# Fitting a nanobody to a Nocardia DUF3263 protein

Let's begin with the surface that the binder covers. Our target is a DUF3263 domain-containing protein from Nocardia, and the patch is built from helices and nearby loops. The helices present a tryptophan, a phenylalanine, a proline and an isoleucine among polar and charged neighbours, while the loops add aspartates, a tyrosine and a histidine.

Here is the target: MNYDSSWVRSSMSQLGFLQSARSIDAELGPLIDFAIRWAPFGGADCGDLLISFGVGRRSFVEMVHAGLRPRRTDNQQVRWLKRRLLDALASAWHVDTAASPGSVR

And here is the starting nanobody: ELQLVESGGGLVQAGGSLTVSCAASGFTVSSYNMGWSRQAPGKERELVAAINYGGIILYADTVKGRFTISRDNAKNTLYLQMNSLKPEDTAMYYCAKLSTGGGGGGSYWGQGTQVTVSG

Predicted starting complex, target first:
């Protein structure tokens, strides 16, 4: 996956669409925004996350994943975009999605 | 032999400007994620600006609009132009070769250059 300027711009547009569709809790938008901006760097370190959000890296990633979890009311396009962002961010931040609760590390 | 040598720090009045530099040797700065971190006494180290190998730039919110990261590939040098300085910008500033994994351990840092903002 290449996390270049084009990917960042596209992902920010997708986040904007999800927010305008009211599919993401307003409080979690800033966390997802931050996660997208840091994806080209492989994510932010724990120090930056503590300063910005008062949480460690693991908690931050869990909050981003929770914010992108599909809701019952989501249509198929919204669900697809949430899954696509979730997978891309999990890869960029070097976090296995739901299938790796400590089996690798 | 990898080396990062920071310079250009000093004492400056609030509202002033300062540019710090980082001369790199042993590797090509444009091929890596590079950044500037700072640490004030009694505080955690914080990344304030980063540029990835592809030229994507990111700033911490506390410095956005005031600081500018840049690199001169011909001189193999990283810069941080700091404008509208505030006393809370007082810190030791470190140049860093950032790990590709965003926290996977092995970032390499220079010795730092002190920036002190009075007033």
């Amino acid at each position: 996956m290449n996390y270049d300027s084009s990917w960042v711009r596209s992902s920010m547009s997708q986040l904007g669409f999800l927010q305008s569709a009211r599919s993401i809790d307003a409080e979690l938008g800033p966390l997802i925004d931050f996660a997208i901006r840091w994806a080209p760097f492989g994510g932010a370190d724990c120090g930056d996350l503590l300063i910005s959000f008062g949480v460690g890296r693991r908690s931050f990633v869990e909050m981003v994943h929770a914010g992108l979890r599909p809701r019952r009311t989501d249509n198929q396009q919204v669900r697809w975009l949430k899954r696509r962002l979730l997978d891309a961010l999990a890869s960029a931040w070097h976090v296995d999605t739901a299938a790796s609760p400590g089996s690798v590390r | 032999e990898l080396q990062l040598v920071e310079s250009g720090g000093g004492l400056v009045q609030a509202g002033g400007s300062l540019t710090v530099s980082c001369a790199a040797s042993g590797f090509t700065v444009s091929s890596y994620n590079m950044g500037w971190s700072r640490q004030a006494p009694g505080k955690e180290r914080e990344l304030v600006a980063a540029i990835n190998y592809g030229g994507i730039i990111l700033y911490a919110d506390t410095v956005k609009g005031r600081f500018t990261i840049s690199r001169d590939n011909a001189k193999n040098t990283l810069y941080l132009q700091m404008n509208s300085l505030k006393p809370e910008d007082t810190a030791m500033y470190y140049c860093a070769k950032l790990s590709t994994g965003g926290g996977g351990g092995g970032s390499y840092w220079g010795q730092g250059t002190q920036v002190t903002v009075s007033g």

Every structure and every effect on binding that we discuss is computed rather than measured. A script chooses each edit and applies it to the best design so far, which we call the baseline. Residues are numbered sequentially along each chain, not by an antibody scheme, and CDR1, CDR2 and CDR3 are the nanobody's variable loops.

## 1. p.Leu58Ile

We start in the binder's CDR2, where p.Leu58Ile moves a side-chain branch closer to the backbone. The starting design has no reliable placement on the target, so we cannot say what Leu58 touches.

Predicted affinity falls, and we keep leucine. The variant's placement is uncertain too, leaving no contacts to explain the result.

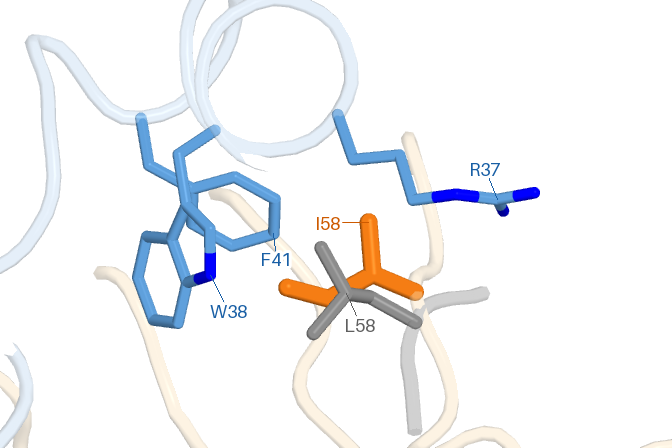
The p.Leu58Ile edit, with the old side chain in gray, the new one in orange, and target Arg37, Trp38 and Phe41 in blue. Only one of the repeated predictions is pictured each time, with dashes for its possible hydrogen bonds; a bond that most other predictions lack is treated as absent in the text.

## 2. p.Asn52Ile

In the same loop, p.Asn52Ile trades a polar amide, whose partners are unknown at this stage, for a branched hydrocarbon.

The variant underperforms in silico, so asparagine stays. No dependable pose emerges. Isoleucine gives up side-chain hydrogen bonding, but we cannot tie that to a particular contact here.

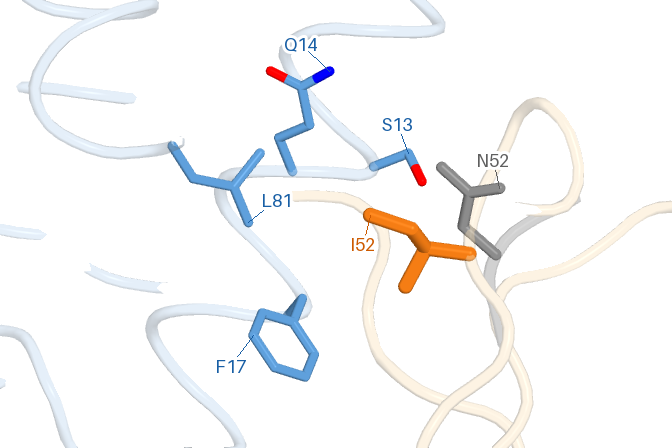
The p.Asn52Ile edit, with the old binder laid onto the new pose and target Ser13, Gln14, Phe17 and Leu81 drawn.

## 3. p.Leu58Met

With p.Leu58Met, the same CDR2 leucine, still without assignable contacts, gives way to a longer, more flexible side chain.

This edit is predicted to impair binding and is dropped. The docking remains unresolved, although both results at this position suggest that being hydrophobic is not enough to stand in for leucine.

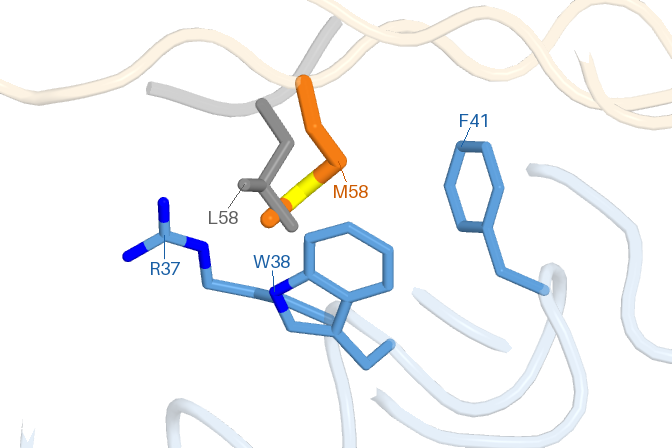
The p.Leu58Met edit, shown with target Arg37, Trp38 and Phe41.

## 4. p.Asn52Lys

Now consider charge. The edit p.Asn52Lys puts a long, positive side chain into CDR2, replacing an asparagine that we cannot yet place against the target.

Predicted affinity falls, and the baseline is unchanged. Without a trustworthy pose for either design, the cause stays open.

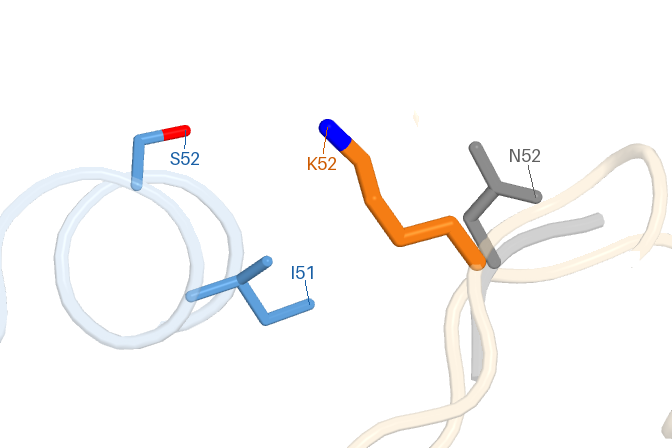
The p.Asn52Lys edit, with the old binder laid onto the new pose and target Ile51 and Ser52 drawn.

## 5. p.Ala50Val

At the start of CDR2, p.Ala50Val enlarges a methyl group into a branched side chain. Alanine's contacts are undefined in this baseline.

Valine underperforms in silico, and we retain alanine. The extra bulk may be unwelcome, but the variant's position is too uncertain to show a clash.

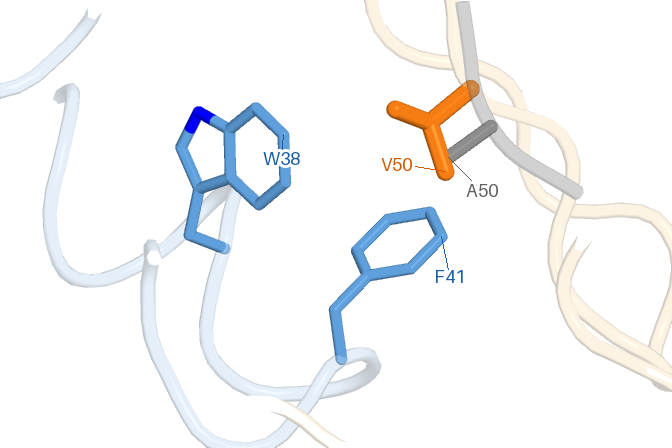
The p.Ala50Val edit, shown with target Trp38 and Phe41.

## 6. p.Asn33Ile

We move to CDR1, where p.Asn33Ile makes a polar position hydrophobic. Here too, the old residue has no established partner.

The change is predicted to impair binding, so Asn33 remains. The variant also lacks a convincing pose, and contacts cannot tell us why it fares worse.

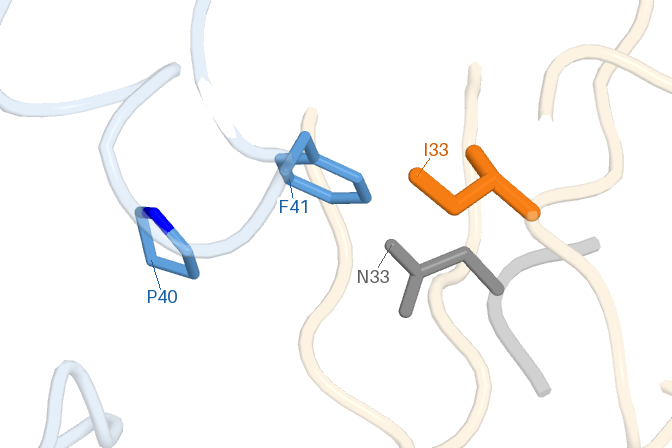
The p.Asn33Ile edit, shown with target Pro40 and Phe41.

## 7. p.Tyr53Lys

Back in CDR2, p.Tyr53Lys replaces an aromatic ring with a flexible, positively charged chain. What the tyrosine touches is unknown.

Predicted affinity rises sharply, and this becomes our baseline, with a pose clear enough to read. Yet Lys53 makes no consistent contact with the target, so its contacts do not explain the gain. Perhaps losing the ring or adding the charge helps the rest of the loop settle against the target.

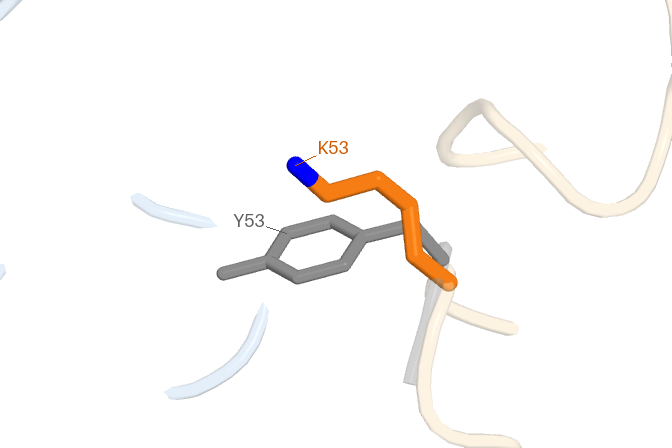
The p.Tyr53Lys edit, with the old binder laid onto the new pose and no target residue close enough to be drawn.

## 8. p.Ile57Thr

Further along CDR2, p.Ile57Thr keeps a branched shape while shrinking the side chain and adding a hydroxyl. Ile57 has no persistent partner on the target.

The variant outperforms the baseline in silico, and we carry Thr57 forward with Lys53. Threonine only grazes target Phe41, while binder Glu44 loses its packing against target Ile51. These changes hardly account for the improvement. Possibly a small polar residue suits a position with so little target surface to bury it.

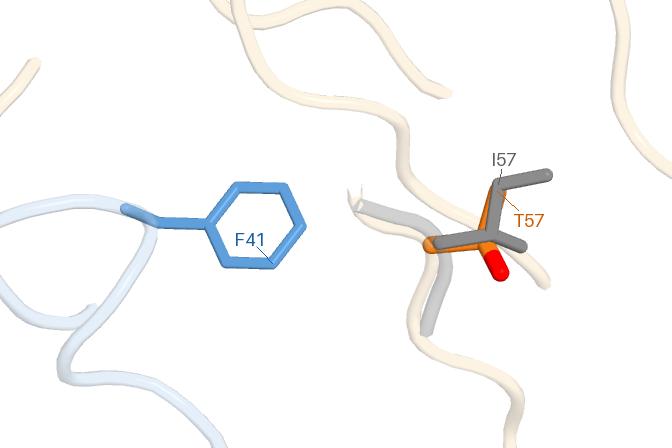
The p.Ile57Thr edit, shown with target Phe41.

## 9. p.Ile56Val

Next door, p.Ile56Val trims a carbon from a CDR2 side chain that rests against target Asp4 and Pro40.

Predicted affinity is essentially unchanged, and the baseline keeps isoleucine. Valine reaches the same partners, which probably explains the tolerance. Notice that a hydrogen bond from binder Ser107 to target Asp45 disappears, with no evident net cost.

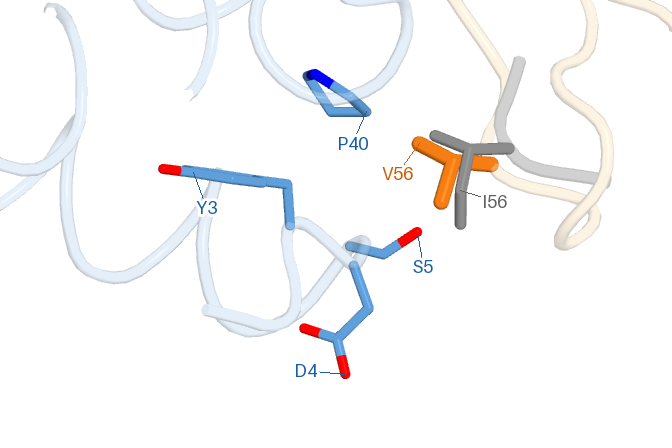
The p.Ile56Val edit, shown with target Tyr3, Asp4, Ser5 and Pro40.

## 10. p.Asn52Phe

The edit p.Asn52Phe brings a large aromatic ring into CDR2. In the current baseline, Asn52 hydrogen-bonds to the backbone of target Pro40 and lies against target Phe41.

Predicted affinity falls steeply, and the edit is discarded. The binder no longer has a well-defined placement. A ring might seem a natural partner for Phe41, but it cannot supply the amide's hydrogen bond, and it may crowd the site.

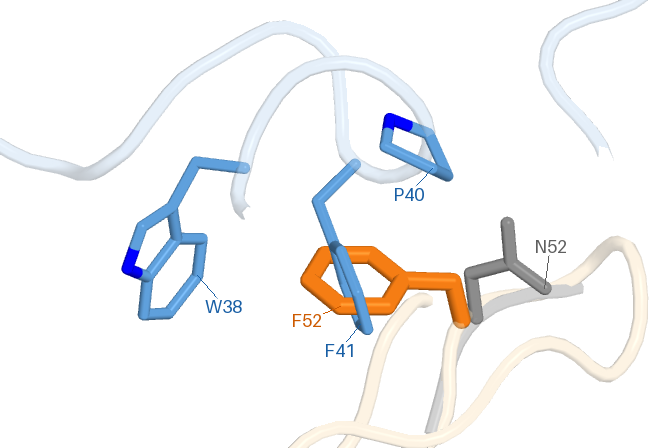
The p.Asn52Phe variant laid onto the earlier design's pose, with target Trp38, Pro40 and Phe41 drawn.

## 11. p.Asn52Val

What about a compact side chain? With p.Asn52Val, a small hydrocarbon replaces the amide that meets the target's Pro40 backbone and Phe41 side chain.

This variant underperforms badly in silico, so we keep Asn52. The pose again becomes unreliable. Because valine is close to asparagine in size, the missing hydrogen bond is a likelier common cause than bulk alone.

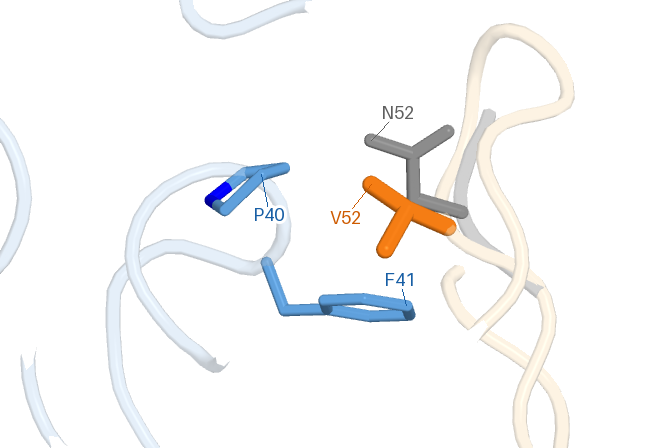
The p.Asn52Val variant laid onto the earlier design's pose, with target Pro40 and Phe41 drawn.

## 12. p.Ser107Met

Turn now to CDR3, where p.Ser107Met substitutes a long, nonpolar chain for a serine that hydrogen-bonds to target Asp45.

The edit is predicted to impair binding, and serine stays. Methionine merely brushes Asp45. A carboxylate welcomes a hydroxyl donor, so the loss plausibly comes from offering it a greasy neighbour instead.

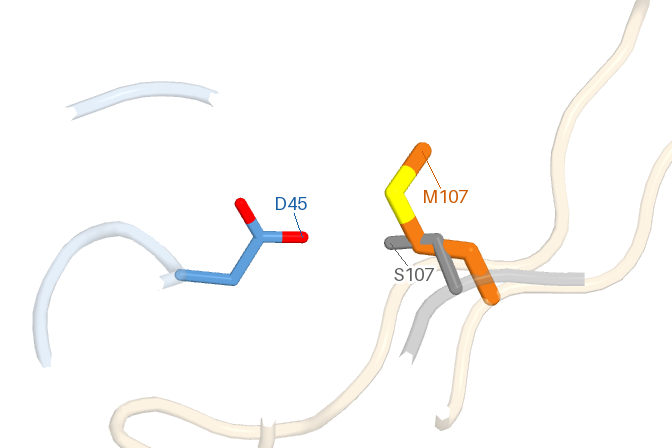
The p.Ser107Met edit, shown with target Asp45.

## 13. p.Gly102Leu

Within the glycine run of CDR3, p.Gly102Leu adds a hydrophobic side chain. Gly102 makes only glancing contact with target Arg57.

Predicted affinity rises, and Leu102 joins the baseline. The leucine settles against target His94. Elsewhere, binder Leu47 gains packing with target Asp48, and binder Ala50 with target Trp38. The face of a histidine ring can suit a hydrocarbon, and replacing glycine may also steady the loop. Either could help the whole nanobody sit more closely.

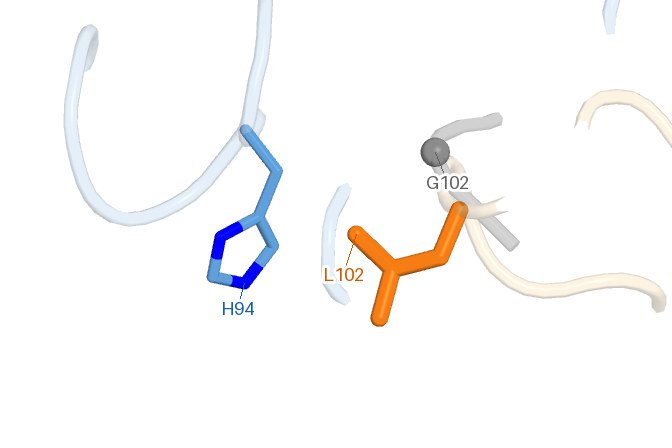
The p.Gly102Leu edit, shown with target His94.

## 14. p.Asn52Thr

With p.Asn52Thr, we keep this CDR2 position polar but exchange its amide for a hydroxyl. The asparagine, remember, bonds to the backbone of target Pro40 and leans on target Phe41.

The edit is predicted to impair binding severely and is not kept. The variant cannot be placed with confidence, so polarity alone seems insufficient. Threonine's donor sits nearer its own backbone and may not reach Pro40. A need for asparagine's particular geometry would also fit the isoleucine, lysine, phenylalanine and valine results.

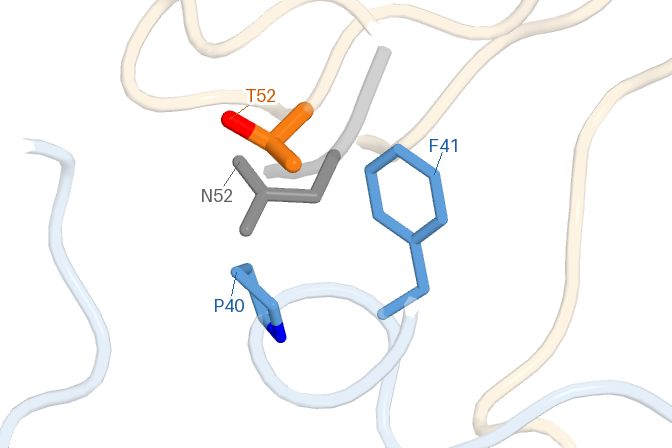
The p.Asn52Thr edit, shown with target Pro40 and Phe41.

## 15. p.Ser107Ala

In CDR3, p.Ser107Ala removes just the hydroxyl from the serine that hydrogen-bonds to target Asp45.

Predicted affinity falls a long way, and we retain serine. Alanine scarcely reaches Asp45. The backbone of binder Gly101 gains a hydrogen bond to target Arg57, but binder Leu47 and Ala50 lose their packing against target Asp48 and Trp38, respectively.

Both alanine and methionine point to a role for the hydroxyl. Still, the same bond vanishes without apparent cost in trial 9, so this large drop may also reflect a wider shift in how the binder sits.

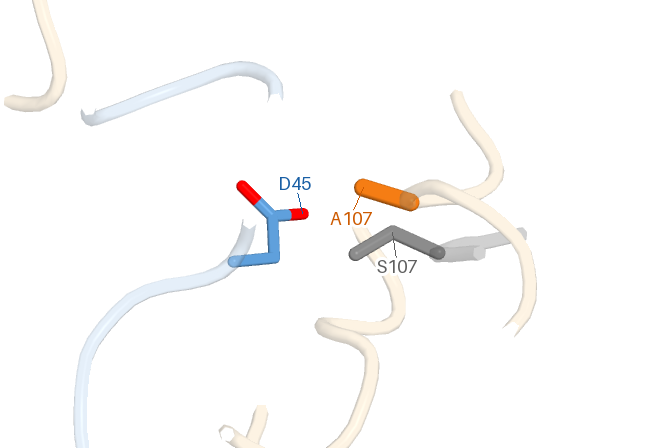
The p.Ser107Ala edit, shown with target Asp45.

## 16. p.Thr57Pro

The edit p.Thr57Pro places a rigid ring in CDR2, where threonine makes light contact with target Phe41.

Proline underperforms in silico, so Thr57 stays. The contact with Phe41 remains marginal, and binder Asn52 gains packing against target Pro40, neither of which explains the decline. Proline may constrain the backbone unfavorably and, like the original isoleucine, it lacks threonine's hydroxyl.

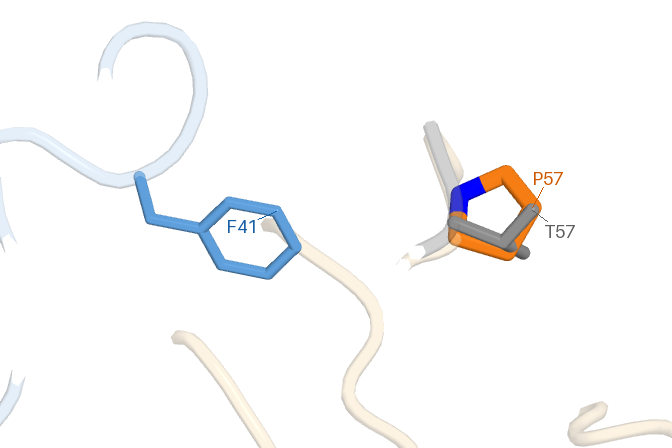
The p.Thr57Pro edit, shown with target Phe41.

## What this target wants from a binder

The best design overall carries p.Tyr53Lys, p.Ile57Thr and p.Gly102Leu. It far outperforms the starting nanobody in silico and has a confidently predicted interface, although whether it really binds is unknown.

Here is its sequence: ELQLVESGGGLVQAGGSLTVSCAASGFTVSSYNMGWSRQAPGKERELVAAINKGGITLYADTVKGRFTISRDNAKNTLYLQMNSLKPEDTAMYYCAKLSTGLGGGGSYWGQGTQVTVSG

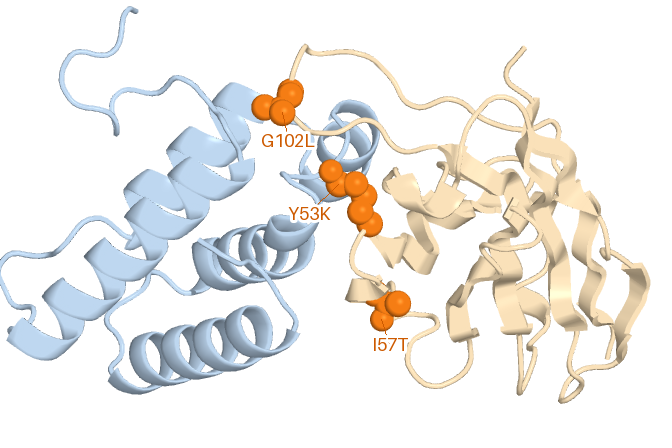
The whole final complex, with the target in pale blue, the binder in pale orange, and the side chains that differ from the start as orange spheres.

The predictions favor a binder that covers target Trp38 and Phe41 with nonpolar side chains. Binder Ala50 and Leu58 meet both rings, while Leu47 and Leu98 add to the cover of Trp38. Binder Ile56 lies against target Asp4, Ser5 and Pro40, and valine does about as well there when tried.

Around that core, they favor precisely placed polar groups. Binder Asn52 and Asn33 hydrogen-bond to the target backbone at Pro40 and Phe41, respectively, and binder Ser107 pairs with target Asp45. In the binder's framework, Arg45 forms a salt bridge with target Asp48 and rests against target Ile51, while Lys64 sits near the like charge of target Arg37. That is a possible liability, but no trial tests either of these framework positions.

They also favor leucine at binder position 102, against target His94, along with lysine at 53 and threonine at 57, whose predicted benefits come with little or no direct contact.

What should we avoid in the binder? The predictions argue most strongly against replacing Asn52 or removing the hydroxyl of Ser107, and also against proline at 57. With less structural support, they disfavor isoleucine at 33, valine at 50, and isoleucine or methionine at 58. In these models, the target rewards close packing over its aromatic rings, with the neighbouring hydrogen bonds left intact.